Biochemist: How does a binder grip a surface that mixes greasy helical patches with charged side chains, which are costly to bury without a partner? That is the problem at this site on a DUF7673 family protein from Pseudomonadota.

The target sequence is: MAHLIEQMAYVGQTPWHGLGNQLSACKSTKGAEALTRLITIAKRDTGQSKRVADFLLSWWNATSCGGFDLTDLWSVDAEIADDMLVVIGLIRETRAYPDTLGTEVHAQFKALVALWRPALCDA

The starting nanobody is: QVKLEESGGGLVQAGGSLRLSCAASGSTSSILSMGWFRQAPGKEREFVADIFFSGGITYYADSVKGRFTIYRDNYKNTVYLQMNSLKPEDTAVYYCNAFIVDTLASYWGQGTQVTVSS

A model of the two together, with the target as the first chain:
């Protein structure tokens, strides 16, 4: 988790993680780097940023945020699609939701919900 | 600024129960979610539980599922963590967290100590 804190600085906090509860899901440098890039892209205001947010939020909570249409892999840059595949591997390996990856990842996913699922923000 | 005040910590024997409270005050418009993290000495602060204010969606760390329940008072900016079947490994400082849409930022309380003795 310490390592994610430094990479997450792009979204208002230092990236790359203090010593998390476990160095678990982000032991892989490739997984942590891919996730960081996708979160950064998802915070932009573009069509492919929306698709990246859909991808990430489907991992966080598909019931409340919707699933991810696999054909959207055709509608993002190849590098983004490659990062999605890396993160699918991360998800498979960790068997954990983003909230458990550390305080930085938790805050970043809350930001994505606020930006892309405003209906969840209404009381 | 948002201010979070935790309460309800204390000393309890293994197998016992505690209920933590966190009251949010100040500029509390647009709270997206509130939740709990905990930190044992020498360890990183770890996620425990979270509740979204819209829809009441809850999340739990695997280590507390089935034992801890997070809930809120819909008419207050107050969140509770009911902790049952406590174990010594639950010993930690428990921190309340709130995420505010207006600022896209997390806010933290100062923590409340939970100590579970054998």
């Amino acid at each position: 988790m310490a390592h994610l804190i430094e990479q997450m600085a792009y979204v208002g906090q230092t990236p790359w993680h203090g010593l998390g509860n476990q160095l678990s899901a982000c032991k892989s440098t490739k997984g942590a780097e891919a996730l960081t890039r996708l979160i950064t892209i998802a915070k932009r205001d573009t069509g492919q940023s929306k698709r990246v947010a859909d991808f990430l939020l489907s991992w966080w909570n598909a019931t409340s945020c919707g699933g991810f249409d696999l054909t959207d892999l055709w509608s993002v840059d190849a590098e983004i699609a490659d990062d999605m595949l890396v993160v699918i591997g991360l998800i498979r390996e960790t068997r954990a939701y983003p909230d458990t990856l550390g305080t930085e990842v938790h805050a970043q996913f809350k930001a994505l919900v606020a930006l892309w699922r405003p209906a969840l923000c209404d009381a | 600024q948002v201010k979070l005040e935790e309460s309800g910590g204390g000393l309890v024997q293994a197998g016992g129960s505690l209920r933590l409270s966190c009251a949010a005050s100040g500029s509390t418009s647009s709270i997206l979610s509130m939740g709990w993290f905990r930190q044992a000495p020498g360890k990183e602060r770890e996620f425990v539980a979270d509740i979204f204010f819209s829809g009441g969606i809850t999340y739990y760390a695997d280590s507390v599922k089935g034992r801890f329940t997070i809930y809120r008072d819909n008419y207050k900016n107050t969140v509770y963590l009911q902790m049952n079947s406590l174990k010594p490994e639950d010993t930690a400082v428990y921190y309340c967290n709130a995420f505010i849409v207006d600022t896209l930022a997390s806010y933290w309380g100062q923590g409340t100590q939970v100590t579970v003795s054998s």

Structural biologist: The structures are models, so every effect on binding is a prediction, not a measurement. Numbering runs sequentially along each chain, without an antibody scheme.

Biochemist: With the starting design as the current lead, what about Ser33 to Asn in CDR1, plus Asp50 to Ser and Ser54 to Lys in CDR2?

Structural biologist: Predicted binding is greatly reduced. In the lead, Ser33 hydrogen-bonds to target Lys110, Asp50 pairs with that lysine's charge, and Ser54 contacts target Leu120 and Asp122. The variant has no reliable placement. Losing the charge pair may matter, but the mutations aren't separated.

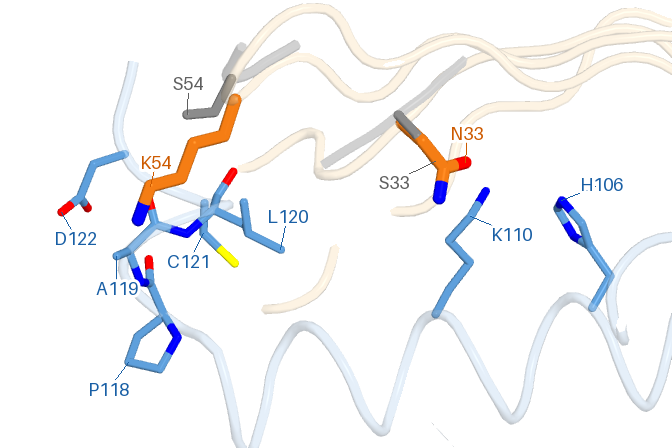
Ser54 to Lys and Ser33 to Asn overlaid on the lead's pose, with old side chains gray, new ones orange, and target residues including Lys110 and Asp122 blue. Each close-up shows one of several predicted models, with close polar atoms joined by dashes; the text counts only contacts that most of the models share.

Biochemist: And Tyr59 to Trp in CDR2, with Phe99 to Tyr in CDR3?

Structural biologist: Predicted binding is essentially unchanged, so neither is kept. Trp59 still meets target Trp60, trading a hydrogen bond to Asn61 for one to Asp99. Tyr99 loses target Ala107 but hydrogen-bonds to Ala111's backbone. These exchanges may cancel.

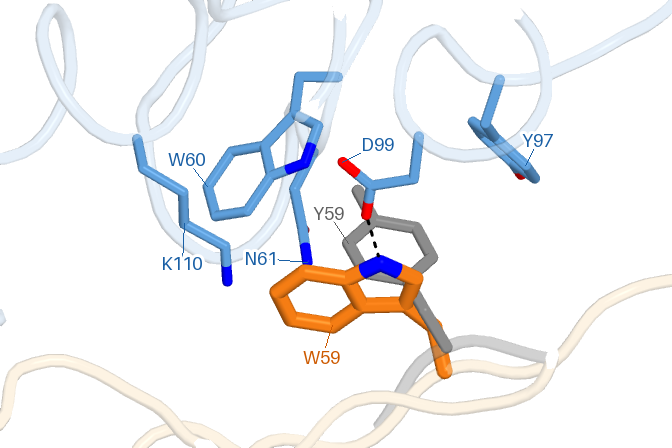
Tyr59 to Trp, with target Trp60, Asn61 and Asp99.

Biochemist: What about the binder's Thr103 to Val, in CDR3?

Structural biologist: Predicted binding stays about level, and the lead stands. The threonine has no persistent contact, and valine only grazes target Gln13. Binder Leu104 gains packing against target Ala111, without evident benefit.

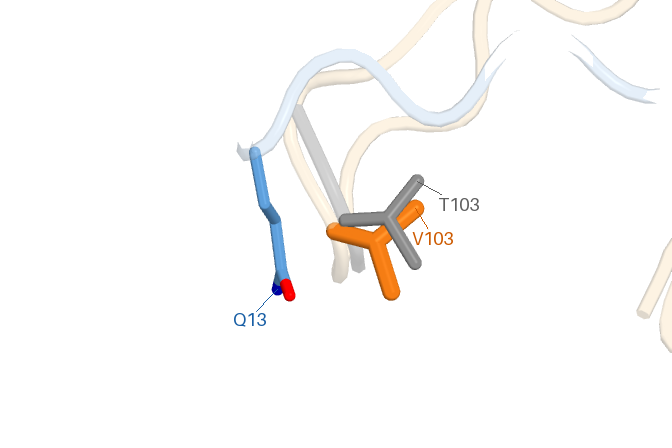
Thr103 to Val near target Gln13, with the old binder overlaid on the new pose.

Biochemist: Suppose we combine Leu32 to Trp, Ile57 to Tyr and Ser106 to Thr, one in each CDR?

Structural biologist: That is predicted to weaken binding sharply, leaving no dependable pose. Leu32 nestles against target Lys110, Val113 and Cys121, while the other two hardly reach the target. Tryptophan may overcrowd leucine's space, though any of them could contribute.

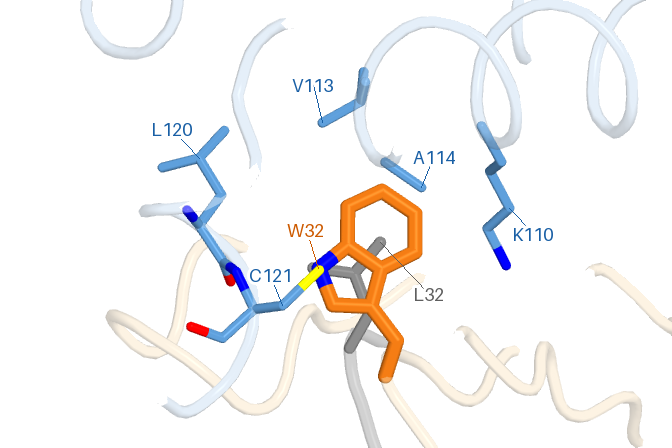
Leu32 to Trp, with target Lys110, Val113 and Cys121.

Biochemist: How does Val101 to Glu in CDR3 fare?

Structural biologist: Predicted binding is reduced. Valine rests on target Ala114 and Cys121. Glutamate's placement is uncertain, but that nonpolar patch probably offers nothing to repay stripping water from a carboxylate.

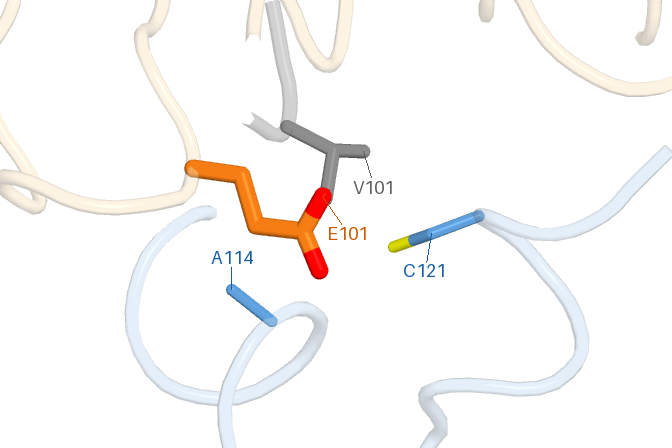
Val101 to Glu, with target Ala114 and Cys121.

Biochemist: What of Asp50 to Leu, Ser54 to Thr and Val101 to Phe?

Structural biologist: Together they are predicted to weaken binding greatly, and no trustworthy complex emerges. Leucine cannot reproduce Asp50's salt bridge to target Lys110 or its hydrogen bond to His106. That is a plausible cause, although the other mutations also alter contacting residues.

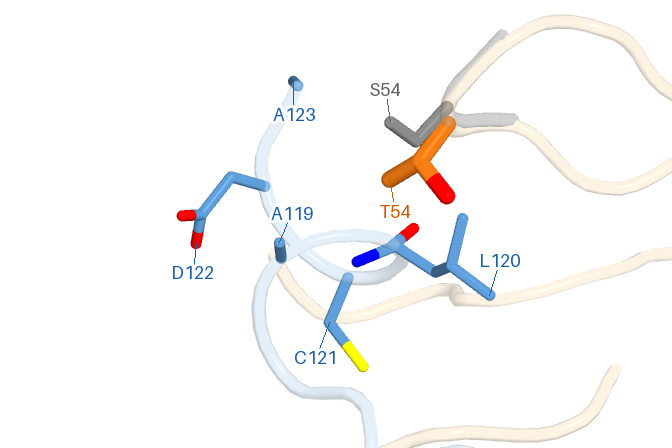
Ser54 to Thr overlaid on the lead's pose, near target Leu120 and Asp122.

Biochemist: And Tyr59 to Leu, Phe99 to Gln and Val101 to Leu?

Structural biologist: Predicted binding is much reduced, with the pose unresolved. Two aromatic rings disappear: Tyr59 from target Trp60 and Asn61, and Phe99 from target Ala107, Lys110 and Ala111. Polar glutamine may suit those alanines poorly, but its effect isn't isolated.

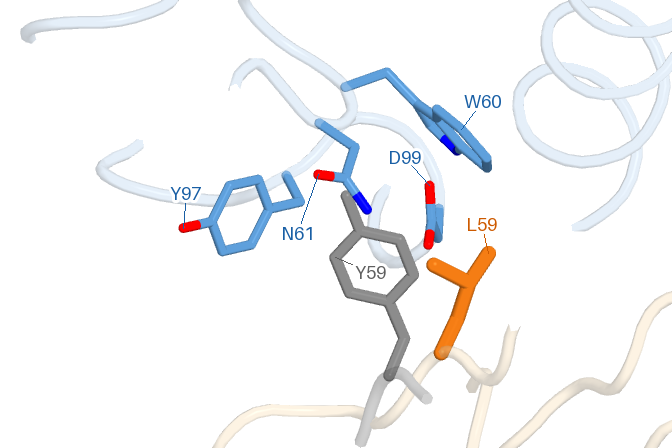
Tyr59 to Leu, with target Trp60 and Asn61.

Biochemist: What does Val101 to Trp do alone?

Structural biologist: It leaves predicted binding about the same, so valine stays. Tryptophan keeps the contact with target Cys121 and gives up Ala114. The position apparently accepts a large ring without profiting from it.

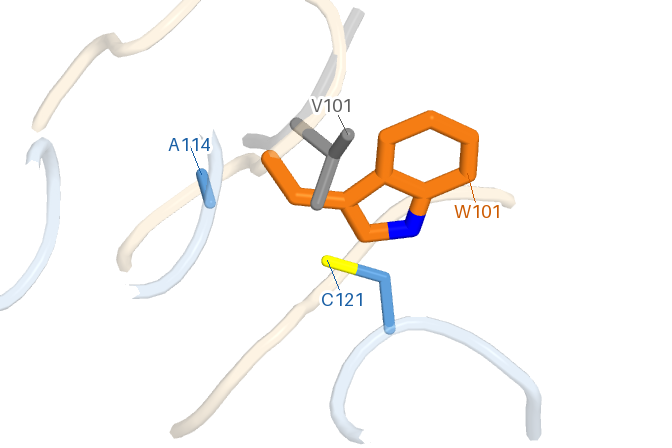
Val101 to Trp, with target Ala114 and Cys121.

Biochemist: And Phe99 to Tyr by itself?

Structural biologist: This is predicted to weaken binding. Phenylalanine lies against target Ala107, Lys110 and Ala111, whereas the variant can't be placed reliably. A hydroxyl might be awkward there, yet it is tolerated alongside Trp59, so any penalty seems to depend on context.

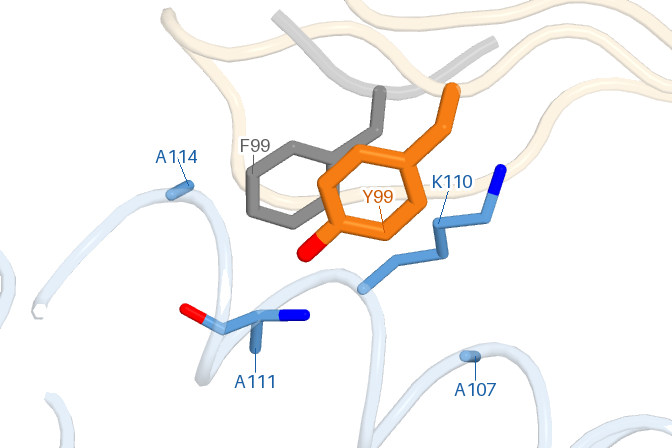
Phe99 to Tyr, with target Ala107, Lys110 and Ala111.

Biochemist: What happens with Asp50 to Gly?

Structural biologist: Predicted binding falls steeply, and the binding geometry becomes uncertain. Glycine removes the carboxylate that engages target His106 and Lys110, and may also loosen the backbone. This single mutation suggests that those interactions outweigh repulsion from nearby target Asp99.

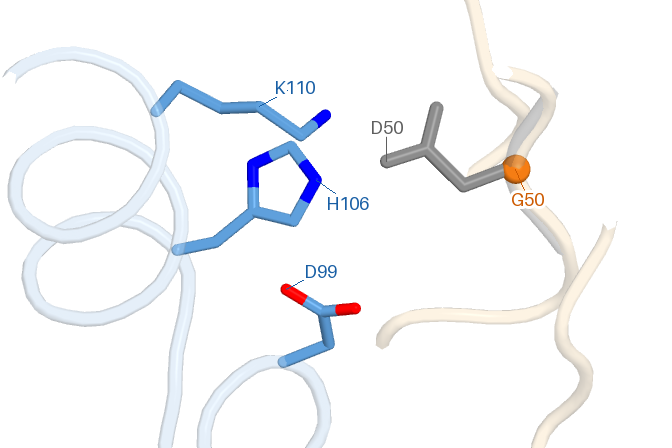
Asp50 to Gly overlaid on the lead's pose, with target Asp99, His106 and Lys110.

Biochemist: How about Phe52 to Asp in CDR2?

Structural biologist: It is predicted to weaken binding severely, with no convincing pose. Phe52 sits against target Trp60 and Lys110. An acid near lysine might sound attractive, but lysine also has a long hydrocarbon stem, and this position probably needs to cover that stem and the tryptophan.

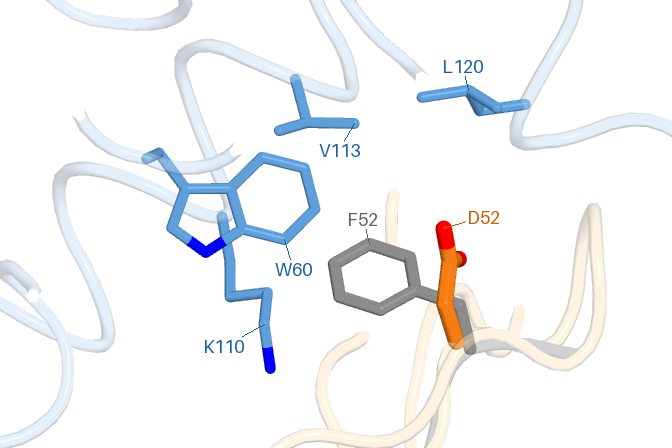
Phe52 to Asp overlaid on the lead's pose, with target Trp60 and Lys110.

Biochemist: And Tyr59 to Thr?

Structural biologist: Predicted binding is greatly improved, and this variant becomes the current lead. Tyrosine's packing on target Trp60 and Asn61 goes, as does its hydrogen bond, and threonine merely brushes target Asp99. Binder Phe52 takes over target Val113 from Leu32, while Ser54 loses target Leu120. The smaller residue may let the interface resettle, but the contacts don't explain so large a gain.

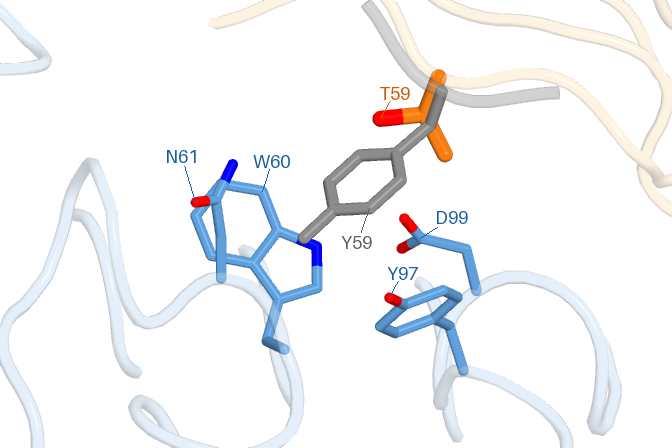
Tyr59 to Thr, with target Trp60, Asn61, Tyr97 and Asp99.

Biochemist: On that lead, what about Ser33 to Arg with Asp50 to Asn?

Structural biologist: The pair is predicted to weaken binding drastically, and the complex is poorly defined. Both original residues engage target Lys110. Removing a negative charge while adding a bulky positive one probably makes that lysine's surroundings unfavorable.

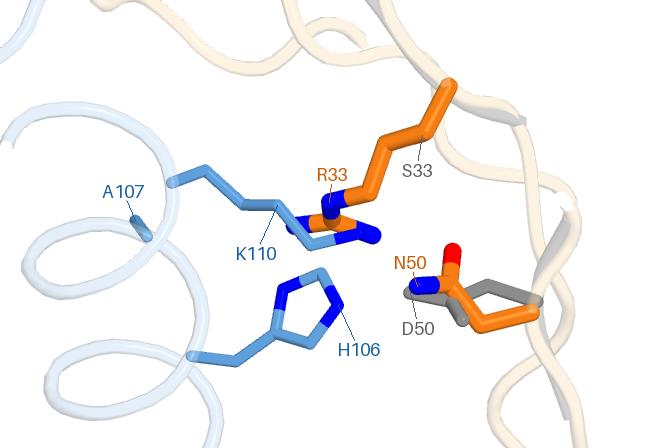
Asp50 to Asn and Ser33 to Arg overlaid on the lead's pose, with target His106 and Lys110.

Biochemist: What of Ser54 to Lys, Val101 to Trp and Thr103 to Val?

Structural biologist: They are predicted to strengthen binding, and all three join the current lead. Lys54 hydrogen-bonds to the target backbone at Ala119 instead of Asp122, and lies along Leu120 and Asp122. Trp101 retains only target Cys121, and Val103 loses a backbone hydrogen bond to target Gly12. Those two mutations are each neutral on the starting design, which hints at Lys54, but nothing isolates it.

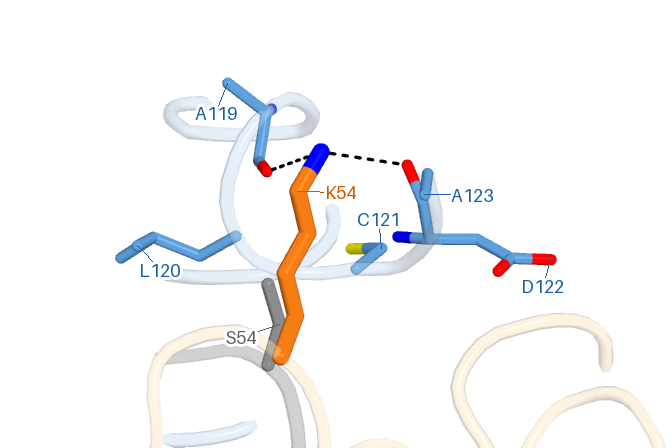
Ser54 to Lys, with target Ala119, Leu120 and Asp122.

Biochemist: And Phe52 to Ile, with Asp102 to Glu in CDR3?

Structural biologist: Predicted binding is improved, so both carry forward. Ile52 preserves nonpolar contact with target Trp60 and Lys110, though not Val113. Glu102 just reaches target Gln7, where aspartate has no stable partner. Binder Ile57 gains packing against target Ser64 and Leu120, and Ser33 exchanges its hydrogen bond to target Lys110 for packing. Either mutation could be responsible.

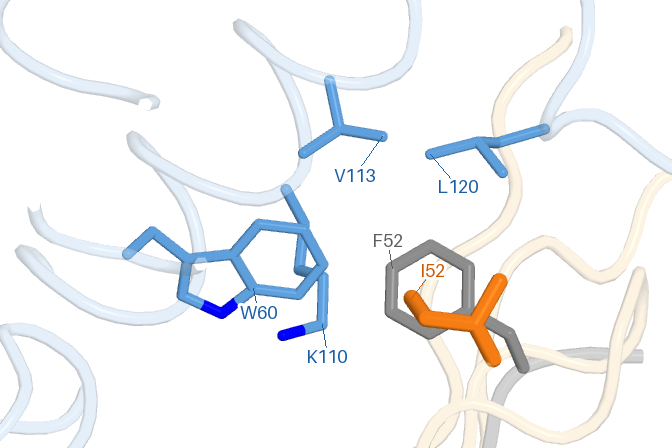
Phe52 to Ile, with target Trp60, Lys110 and Val113.

Biochemist: What does Ser33 to Arg do alone?

Structural biologist: Predicted binding is sharply reduced, even with Asp50 present. Serine fits against target Lys110, while arginine yields no credible arrangement. Crowding and charge repulsion are both likely reasons.

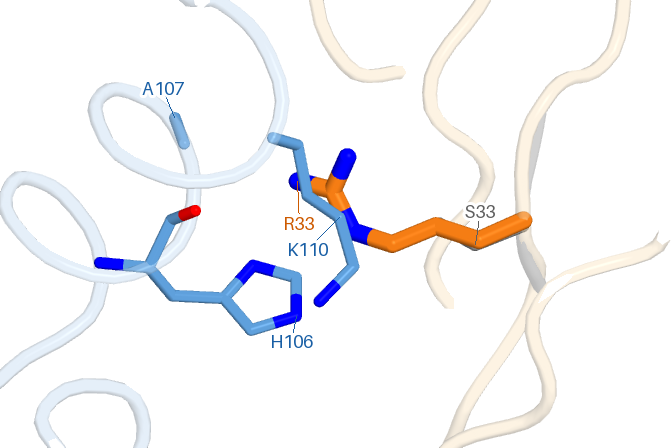
Ser33 to Arg overlaid on the lead's pose, with target His106, Ala107 and Lys110.

Biochemist: How does Phe99 to Tyr fare in this background?

Structural biologist: Predicted binding is effectively unchanged, and phenylalanine stays. Either ring covers target Ala107, Lys110 and Ala111. Binder Trp101 picks up target Leu4, but the hydroxyl brings no apparent advantage.

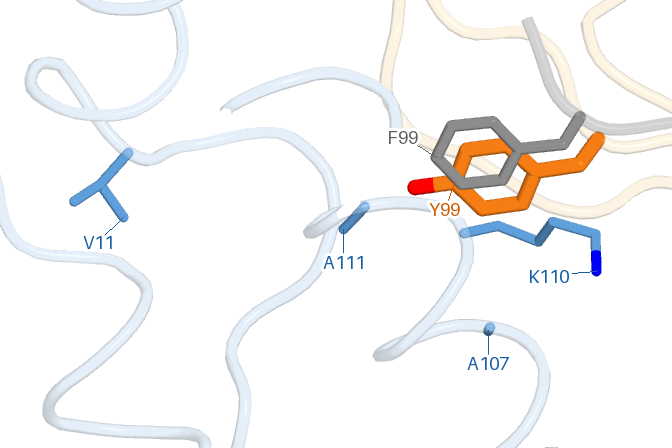
Phe99 to Tyr, with target Val11, Ala107, Lys110 and Ala111.

Biochemist: And Ile52 to Phe, with Val103 to Ser and Leu104 to Ile in CDR3?

Structural biologist: That combination is predicted to weaken binding. Phe52 still meets target Trp60 and Lys110, and Ser103 makes no lasting contact. Ile104 swaps target Gln7 for Leu4 and adds a backbone hydrogen bond to Gly12. Binder Ser33 regains its hydrogen bond, but Ile57 loses target Ser64 and Leu120. This reversal suggests that Ile52 helps its neighbors pack, without proving it.

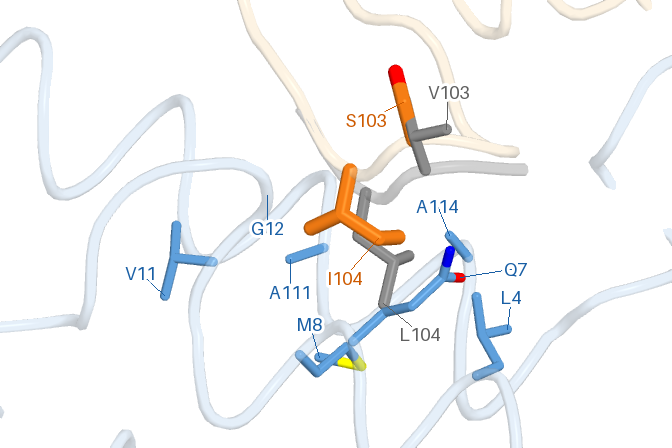
Leu104 to Ile and Val103 to Ser, with target Leu4, Gln7, Met8 and Gly12.

Biochemist: Which design is best overall?

Structural biologist: The current lead, carrying Phe52 to Ile, Ser54 to Lys, Tyr59 to Thr, Val101 to Trp, Asp102 to Glu and Thr103 to Val. Its predicted binding is greatly improved over the start, and its interface is modeled with confidence.

Its sequence is: QVKLEESGGGLVQAGGSLRLSCAASGSTSSILSMGWFRQAPGKEREFVADIIFKGGITTYADSVKGRFTIYRDNYKNTVYLQMNSLKPEDTAVYYCNAFIWEVLASYWGQGTQVTVSS

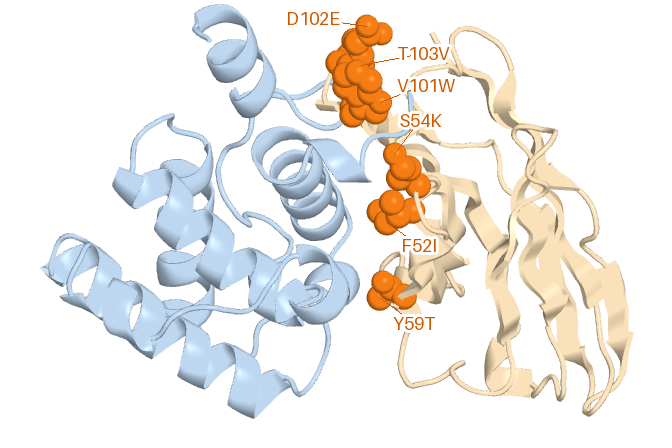
The final complex, with the target pale blue, the binder pale orange and the mutated side chains as orange spheres.

Biochemist: So what does this target want from a binder?

Structural biologist: The predictions favor surrounding target Lys110, with Asp50 for its charge, a small Ser33 beside it, and nonpolar Leu32, Ile52 and Phe99 around it. Framework residues Phe37, Arg45, Phe47 and Trp108 together cover the target helix from Asp99 to His106, though their importance is untested. Further out, Lys54 and Ile57 meet target Leu120, and Leu104 meets target Gln7, Met8 and Ala111.

On the binder, they also favor threonine over a large aromatic at position 59, and valine or tryptophan at 101. They argue against replacing Asp50, putting arginine at 33, or introducing acids at the nonpolar contacts made by 52 and 101.